# Mutating a minibinder against a Mesorhizobium DUF3828 protein

Target, a DUF3828 domain-containing protein from an unclassified Mesorhizobium: MNSIGSAIAKGLFLAGLFISAGSALAAKSDDGFAAFWTKFKAAVGKSDQKAVSQMIKYPIYYNDQRQVDDFPLIWKGAFTIAQRNCLAKEKPVKDTNEGNVTYSAFCGSLIYVFGKDGASWKLTDFAEDD

Starting design, a 94-residue minibinder: NRNPNLTPEELEEELEELDAFQKILIAKLKLFKRDIKNKSPKEVLEMKKKLEKQMKKLFEESIEGSKNEKVYNEGKKFYKEMLKKLDKIVKDHL

The predicted pose of the binder on its target:
Amino acid sequence: MNSIGSAIAKGLFLAGLFISAGSALAAKSDDGFAAFWTKFKAAVGKSDQKAVSQMIKYPIYYNDQRQVDDFPLIWKGAFTIAQRNCLAKEKPVKDTNEGNVTYSAFCGSLIYVFGKDGASWKLTDFAEDD
Amino acid sequence: NRNPNLTPEELEEELEELDAFQKILIAKLKLFKRDIKNKSPKEVLEMKKKLEKQMKKLFEESIEGSKNEKVYNEGKKFYKEMLKKLDKIVKDHL
Repeated sequence: MNSIGSAIAKGLFLAGLFISAGSALAAKSDDGFAAFWTKFKAAVGKSDQKAVSQMIKYPIYYNDQRQVDDFPLIWKGAFTIAQRNCLAKEKPVKDTNEGNVTYSAFCGSLIYVFGKDGASWKLTDFAEDD
Repeated sequence: NRNPNLTPEELEEELEELDAFQKILIAKLKLFKRDIKNKSPKEVLEMKKKLEKQMKKLFEESIEGSKNEKVYNEGKKFYKEMLKKLDKIVKDHL
């Protein structure tokens, strides 16, 4: 009797307020994207082209297969003032496929897809609305 | 069944999940359409089956359990529309 009352009073609960395993799995998955997203937005907002280019996984398709030396084309087309303003306010959506996680930011007709390249998050793909 | 006990916060969560579901499906289809451009018919059909499985799993995880009837119906309608769009993308490629 006393140990049960003491356990309840100290916040131990058999009800398992965290038995929402789906809720806990979704809420407790810290994959490092939030920290990356903060850095990515900061680099975009400052027009730090070198930093943004280093956050891209090459080769990347943008109207053609693009290598790092093509970054000026990517910056001019995919990081216009309008796109940079949108990215500053966007909340990327998370997608998980068989353990592979991606995030997608939607800005007008252009979708920015982020994925892991080894241990690092990178912009890996553009998807465009025809 | 409409759930009259759904709090404003719970409804907002379901609406956010619907929005995320729709956006993820859009992105998957656009990437699929890009990725099949130089693929054989056999490869495209395998890629289609894989994408259908991913879309079904996402629907089951995001929408099938929705308590708000409007969210469920809208999610299911969108899911069916995207499956039809996938069929058309594949047919047009073949």

The site lies mostly on the target's strands, where hydrophobic V93, F106, I111 and A127 sit among acidic D95, D125 and E128. Neighboring loops add Y61 and D129. The binder meets this surface mainly with helix 1.

All structures and binding effects described here are computed, and none has been measured. Each mutant is built from and compared with the baseline, the best design up to that point.

## A27L

What happens when A27, in binder helix 1, becomes leucine?

Prediction: Predicted binding is much stronger. Alanine touches only target I111, while leucine also reaches V113. The longer side chain probably fills spare room over this hydrophobic patch, outweighing the packing that binder K30 loses against target E128 and D129. A27L enters the baseline.

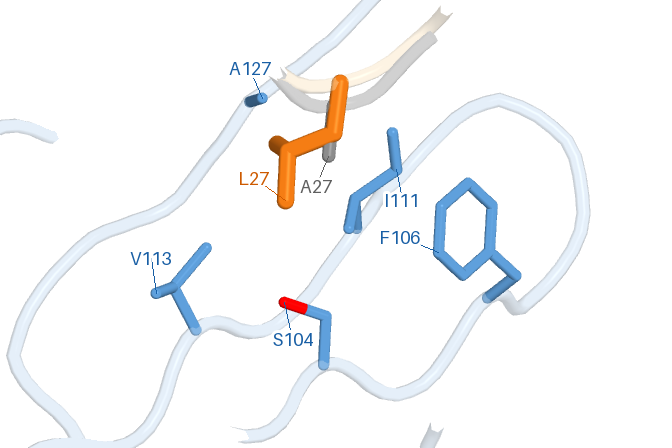
A27L near target S104, F106, I111, V113 and A127, with the old side chain gray, the new one orange and target residues blue. The close-ups each come from a single predicted structure, whose polar contacts are dashed; the text follows the consensus of the predictions, so the two can differ.

## K23G, L31M and Q54D

How does the binder fare with K23G and L31M in helix 1 and Q54D in helix 2?

Prediction: The modelled interface deteriorates sharply. K23 lies against target V93 and F106, whereas glycine only grazes F106. M31 trades target A127 for D125. D54 adds a hydrogen bond to target N97, but binder K28 loses its own, and the binder shifts. Lost packing at position 23 is a plausible cause, though the three mutations cannot be separated here. The baseline stands.

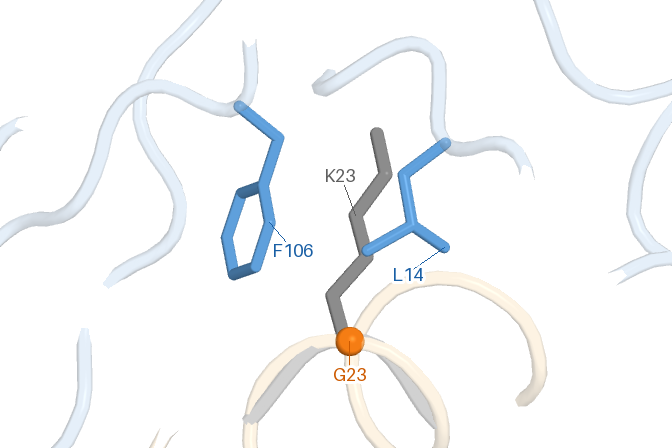
K23G near target L14 and F106, with the old binder laid onto the new pose.

## E12Q

Does removing a negative charge from helix 1 with E12Q matter?

Prediction: Predicted binding is about the same. Neither side chain makes steady contact with the target. Binder K30 regains packing on target D129 without evident benefit, and E12 stays.

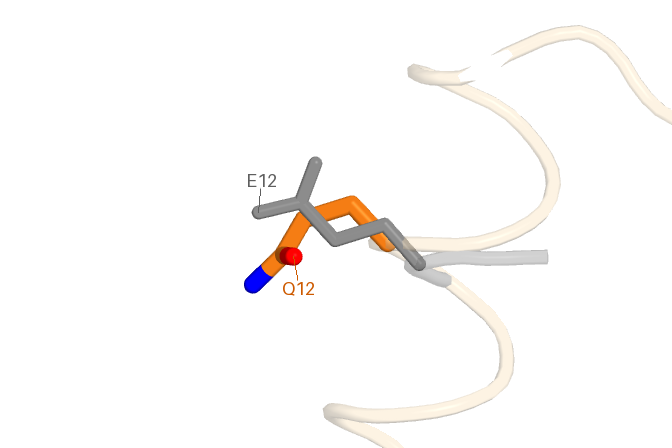
E12Q, with no target residue close enough to draw.

## S62A

What does S62A do in helix 2?

Prediction: It is expected to make little difference. Neither serine nor alanine holds a target contact. Binder K28 loses its hydrogen bond to target N97, which suggests that this bond contributes little. The mutation is not kept.

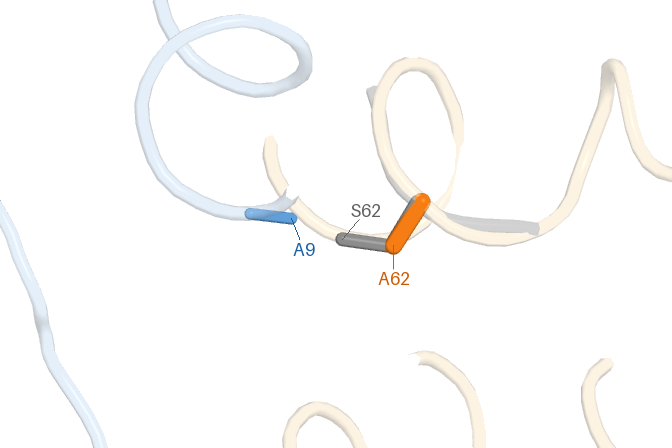
S62A near target A9, with the old binder laid onto the new pose.

## R34W

Can tryptophan stand in for arginine at position 34 of helix 1?

Prediction: R34W is expected to hurt badly. Arginine packs on target Y61, forms a salt bridge with D125 and hydrogen-bonds to the F126 backbone. Tryptophan keeps only the Y61 packing, probably because its neutral ring cannot replace arginine's charged, hydrogen-bonding tip. The binder moves and L31 leaves target A127. New contacts, including a salt bridge from binder E16 to target K91, do not compensate. R34 stays.

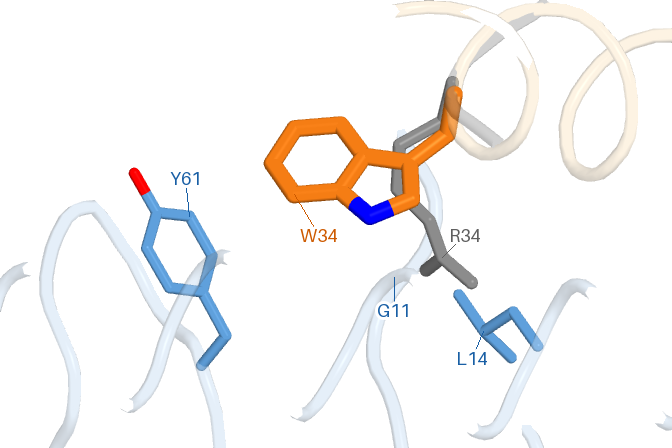
R34W near target G11, L14 and Y61, with the old binder laid onto the new pose.

## E17T, K30A and F59Y

What follows from combining E17T and K30A in helix 1 with F59Y in helix 2?

Prediction: The modelled interface improves. K30 packs on target I111 and pairs with D129, while alanine only brushes A127 and E128. Binder I26 now packs on D129, and positions 17 and 59 have no steady target contact before or after. The K30 salt bridge thus looks dispensable, but the contacts do not clearly explain the gain, and no single mutation can take credit. All three join A27L in the baseline.

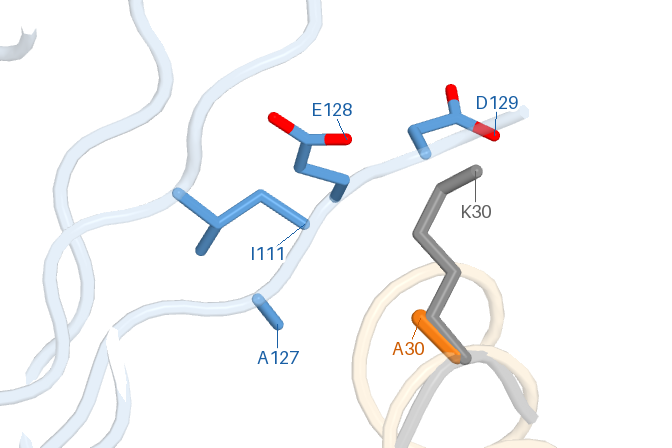
K30A near target I111, A127, E128 and D129.

## G65P

How does the binder respond to G65P in a loop?

Prediction: The modelled interface is essentially unchanged. Proline restricts the backbone far more than glycine does, but neither residue engages the target here. The baseline keeps G65.

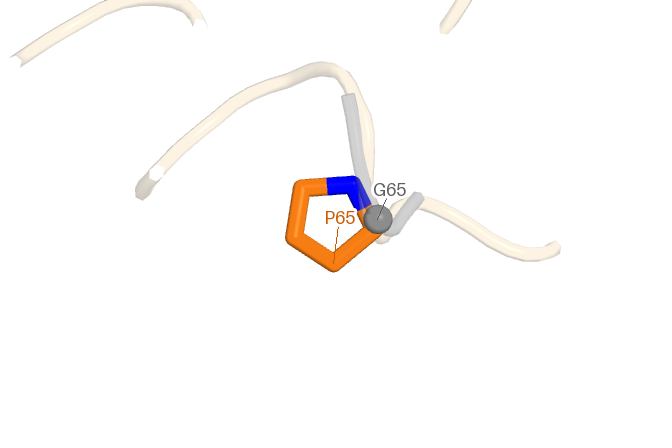
G65P, with no target residue within drawing distance.

## S62A on the updated baseline

What does S62A do now that helix 2 also carries F59Y?

Prediction: Predicted binding again holds level. The binder settles somewhat differently, but position 62 still has no lasting target contact. Serine is retained.

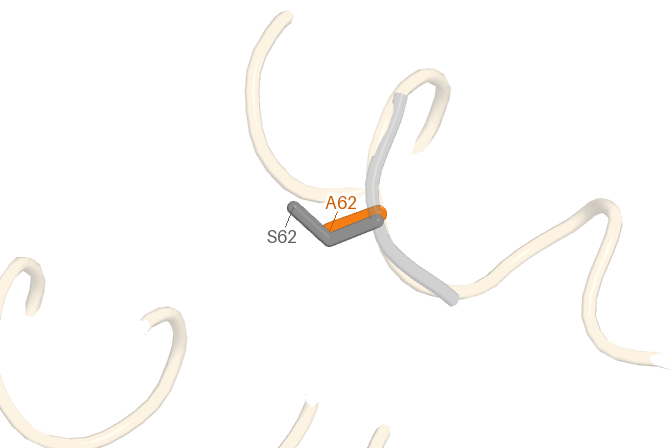
S62A, with no target residue near enough to show.

## I24R, L31F and R34H

What is the effect of I24R, L31F and R34H together in helix 1?

Prediction: Predicted binding is far weaker. R24 keeps isoleucine's contact with target D95 and adds V93 and a hydrogen bond to the K94 backbone. F31 spreads beyond target A127 to I8, V113 and D125. However, H34 loses all of arginine's contacts, and the binder shifts, taking A20 off target V93 and L27 off V113. The extra contacts apparently cannot repay these losses, and the mutant is set aside.

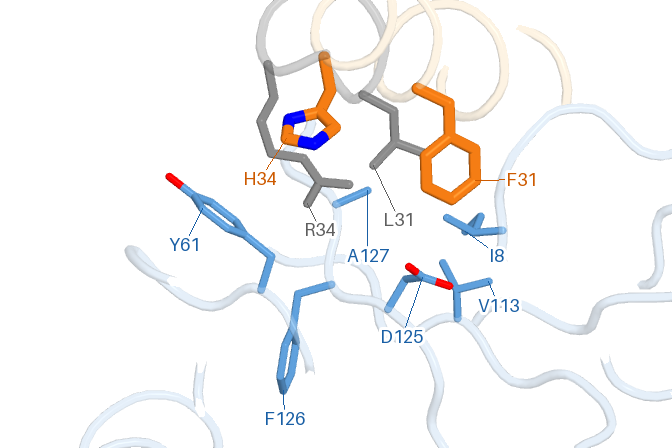
L31F and R34H near target I8, Y61, V113, D125, F126 and A127.

## L31A

What if L31 in helix 1 is shortened to alanine?

Prediction: This is expected to hurt. Leucine rests on target A127, while alanine makes no steady contact. Binder R34 also loses its packing on target Y61, so leucine may both cover the strand and help position the arginine one turn away. L31 remains.

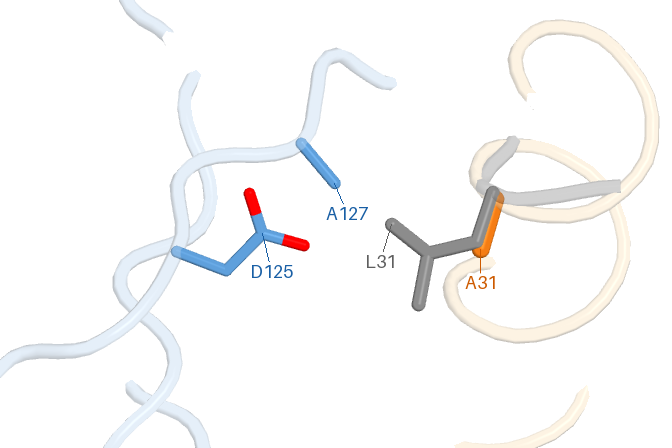
L31A near target D125 and A127.

## K23S

How does serine compare with lysine at position 23 of helix 1?

Prediction: With K23S, the modelled interface deteriorates greatly. In this baseline, K23 packs on target V93 and F106 and forms a salt bridge with E90. Serine still touches the hydrophobic pair but cannot make the bridge. The binder shifts: I24 gains target V93, while A20 loses it and L27 loses V113. Lysine's length and charge probably help hold the helix in place, and it stays.

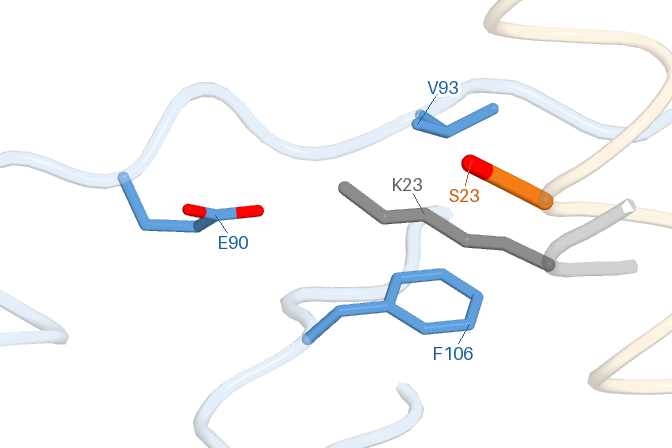
K23S near target E90, V93 and F106.

## A20D, A30P and R34H

Where do A20D, A30P and R34H, all in helix 1, leave the design?

Prediction: Together they are expected to hurt severely. D20 still touches target V93, but puts a charge against a hydrophobic side chain. P30 packs more closely than alanine on target A127 and E128, though proline can strain a helix. H34 again loses the links to target Y61, D125 and F126. Any of these could contribute, and a new salt bridge from binder K50 to target E98 does not rescue the mutant. None is kept.

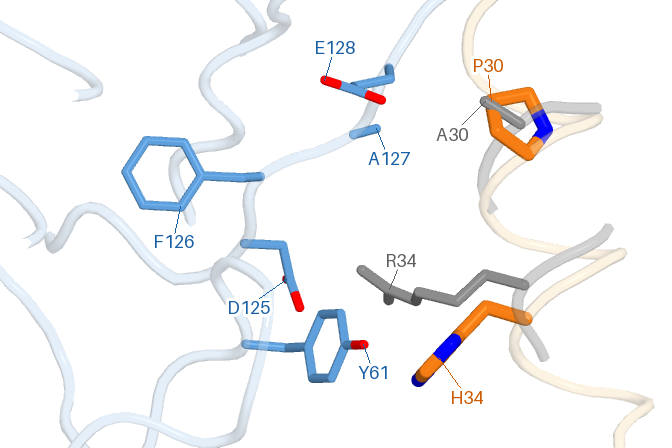
R34H and A30P near target Y61, D125, F126, A127 and E128.

## I24L, L29T and S62A

What comes of I24L and L29T in helix 1 alongside S62A in helix 2?

Prediction: Predicted binding hardly changes. L24 keeps target D95 and picks up V93, while binder A20 loses V93 as the pose moves, perhaps an even trade. Positions 29 and 62 form no steady target contacts in either version. The baseline is unchanged.

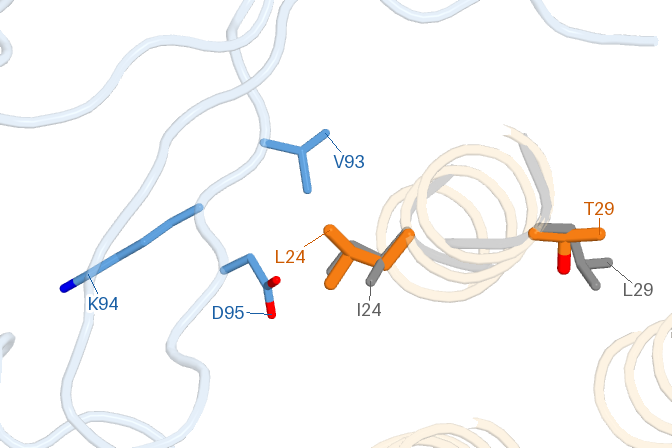
I24L and L29T with target V93, K94 and D95, the old binder laid onto the new pose.

## I24L

What does I24L do alone in helix 1?

Prediction: It is expected neither to help nor to hurt. Leucine again touches target V93 as well as D95, yet the added contact brings no clear gain. These similarly sized hydrophobic residues seem interchangeable here, and I24 is retained.

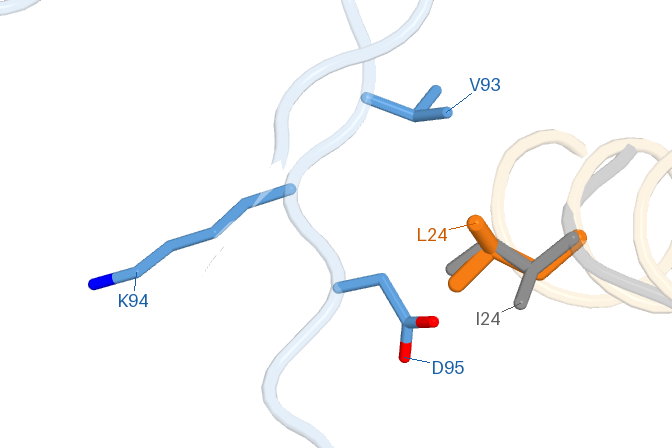
I24L near target V93, K94 and D95.

## K23H, A30P and L31R

How does helix 1 fare with K23H, A30P and L31R?

Prediction: Predicted binding is much weaker. H23 preserves packing on target V93 and F106 but loses the E90 salt bridge, as serine does. P30 packs on target E128, and R31 keeps A127 while adding a salt bridge to D125. Binder I24 replaces A20 on target V93. The missing lysine and the helical proline are both plausible causes, and the mutant is dropped.

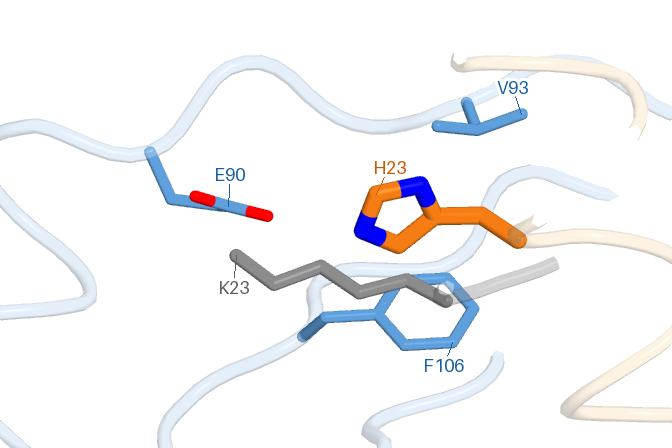
K23H near target E90, V93 and F106.

## A20F, L27F and L31I

What results from A20F, L27F and L31I along helix 1?

Prediction: The modelled interface deteriorates steeply. F20 stays on target V93, as alanine does. F27 keeps target V113 but leaves I111 for the polar D95 and S104. I31 only skims target D125 and A127, the binder shifts, and R34 comes off target Y61. The rings may be too bulky for a close fit, although neither is tested alone. The baseline holds.

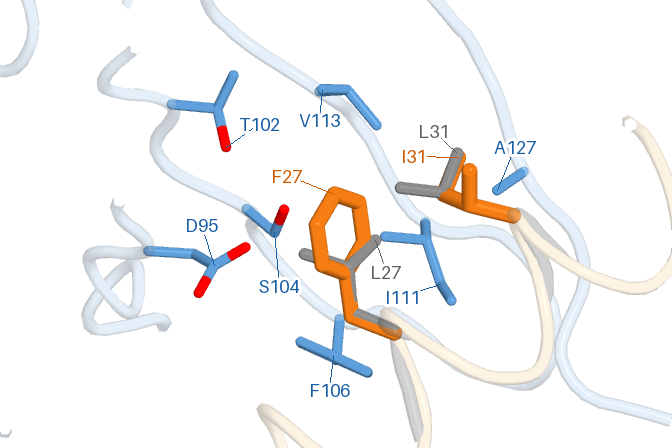
L27F and L31I near target D95, S104, F106, I111, V113 and A127, with the old binder laid onto the new pose.

## K23V, I24H and L31M

What happens with K23V, I24H and L31M in helix 1?

Prediction: The combination is expected to hurt greatly. It replaces the residues contacting target E90, V93 and F106 (K23), D95 (I24) and A127 (L31). The mutant cannot be placed reliably on the target, so its contacts cannot explain the result. It is not carried forward.

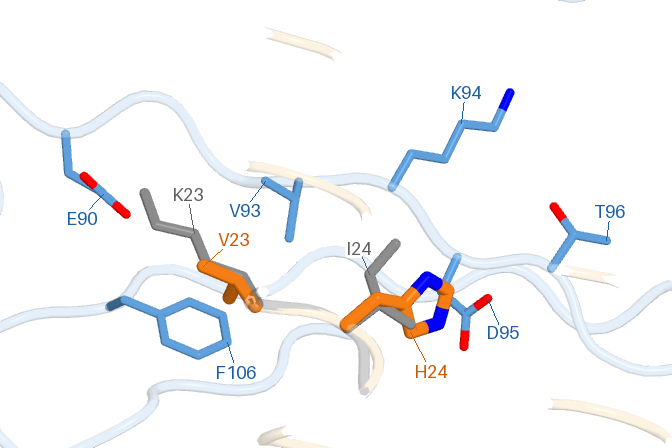
K23V and I24H near target E90, V93, K94, D95, T96 and F106, with the mutant laid onto the earlier design's pose.

## What this target wants from a binder

The best design carries E17T, A27L, K30A and F59Y. Its interface is confidently modelled, and its predicted binding is far stronger than the starting design's.

Final design: NRNPNLTPEELEEELETLDAFQKILILKLALFKRDIKNKSPKEVLEMKKKLEKQMKKLYEESIEGSKNEKVYNEGKKFYKEMLKKLDKIVKDHL

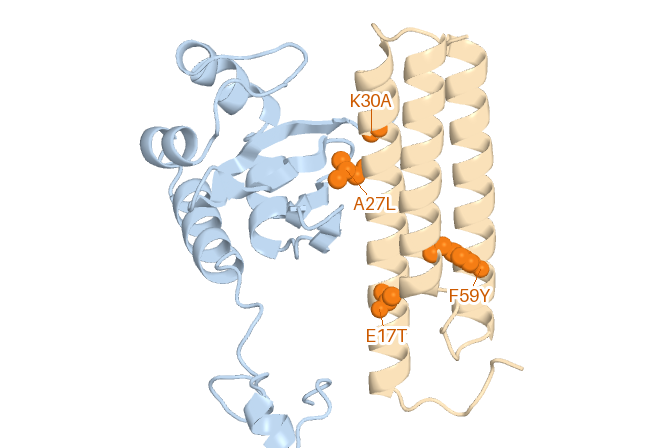
The whole final complex, with the target pale blue, the binder pale orange and side chains that differ from the start as orange spheres.

The predictions favor a helix with a hydrophobic center flanked by long, positively charged side chains. Leucine at binder position 27 covers target I111 and V113, and leucine at 31 covers A127. On one flank, binder K23 lies across target V93 and F106 and pairs with E90. On the other, binder R34 engages target Y61, D125 and the F126 backbone. Every mutant replacing K23 or R34 fares much worse, including the single mutations K23S and R34W.

Around this core, binder A20 meets target V93, I26 meets F106 and D129, and K28 pairs with D95, though I26 and K28 are never mutated. Isoleucine or leucine serves at position 24, and alanine suffices at 30. The single mutations away from the interface, at 12, 62 and 65, change little.

The predictions argue against shortening L31 to alanine or giving up the charged flanks in exchange for extra contacts elsewhere. Proline at 30, aspartate at 20 and phenylalanine at 20 or 27 also look unfavorable, with less certainty because they appear only in combinations.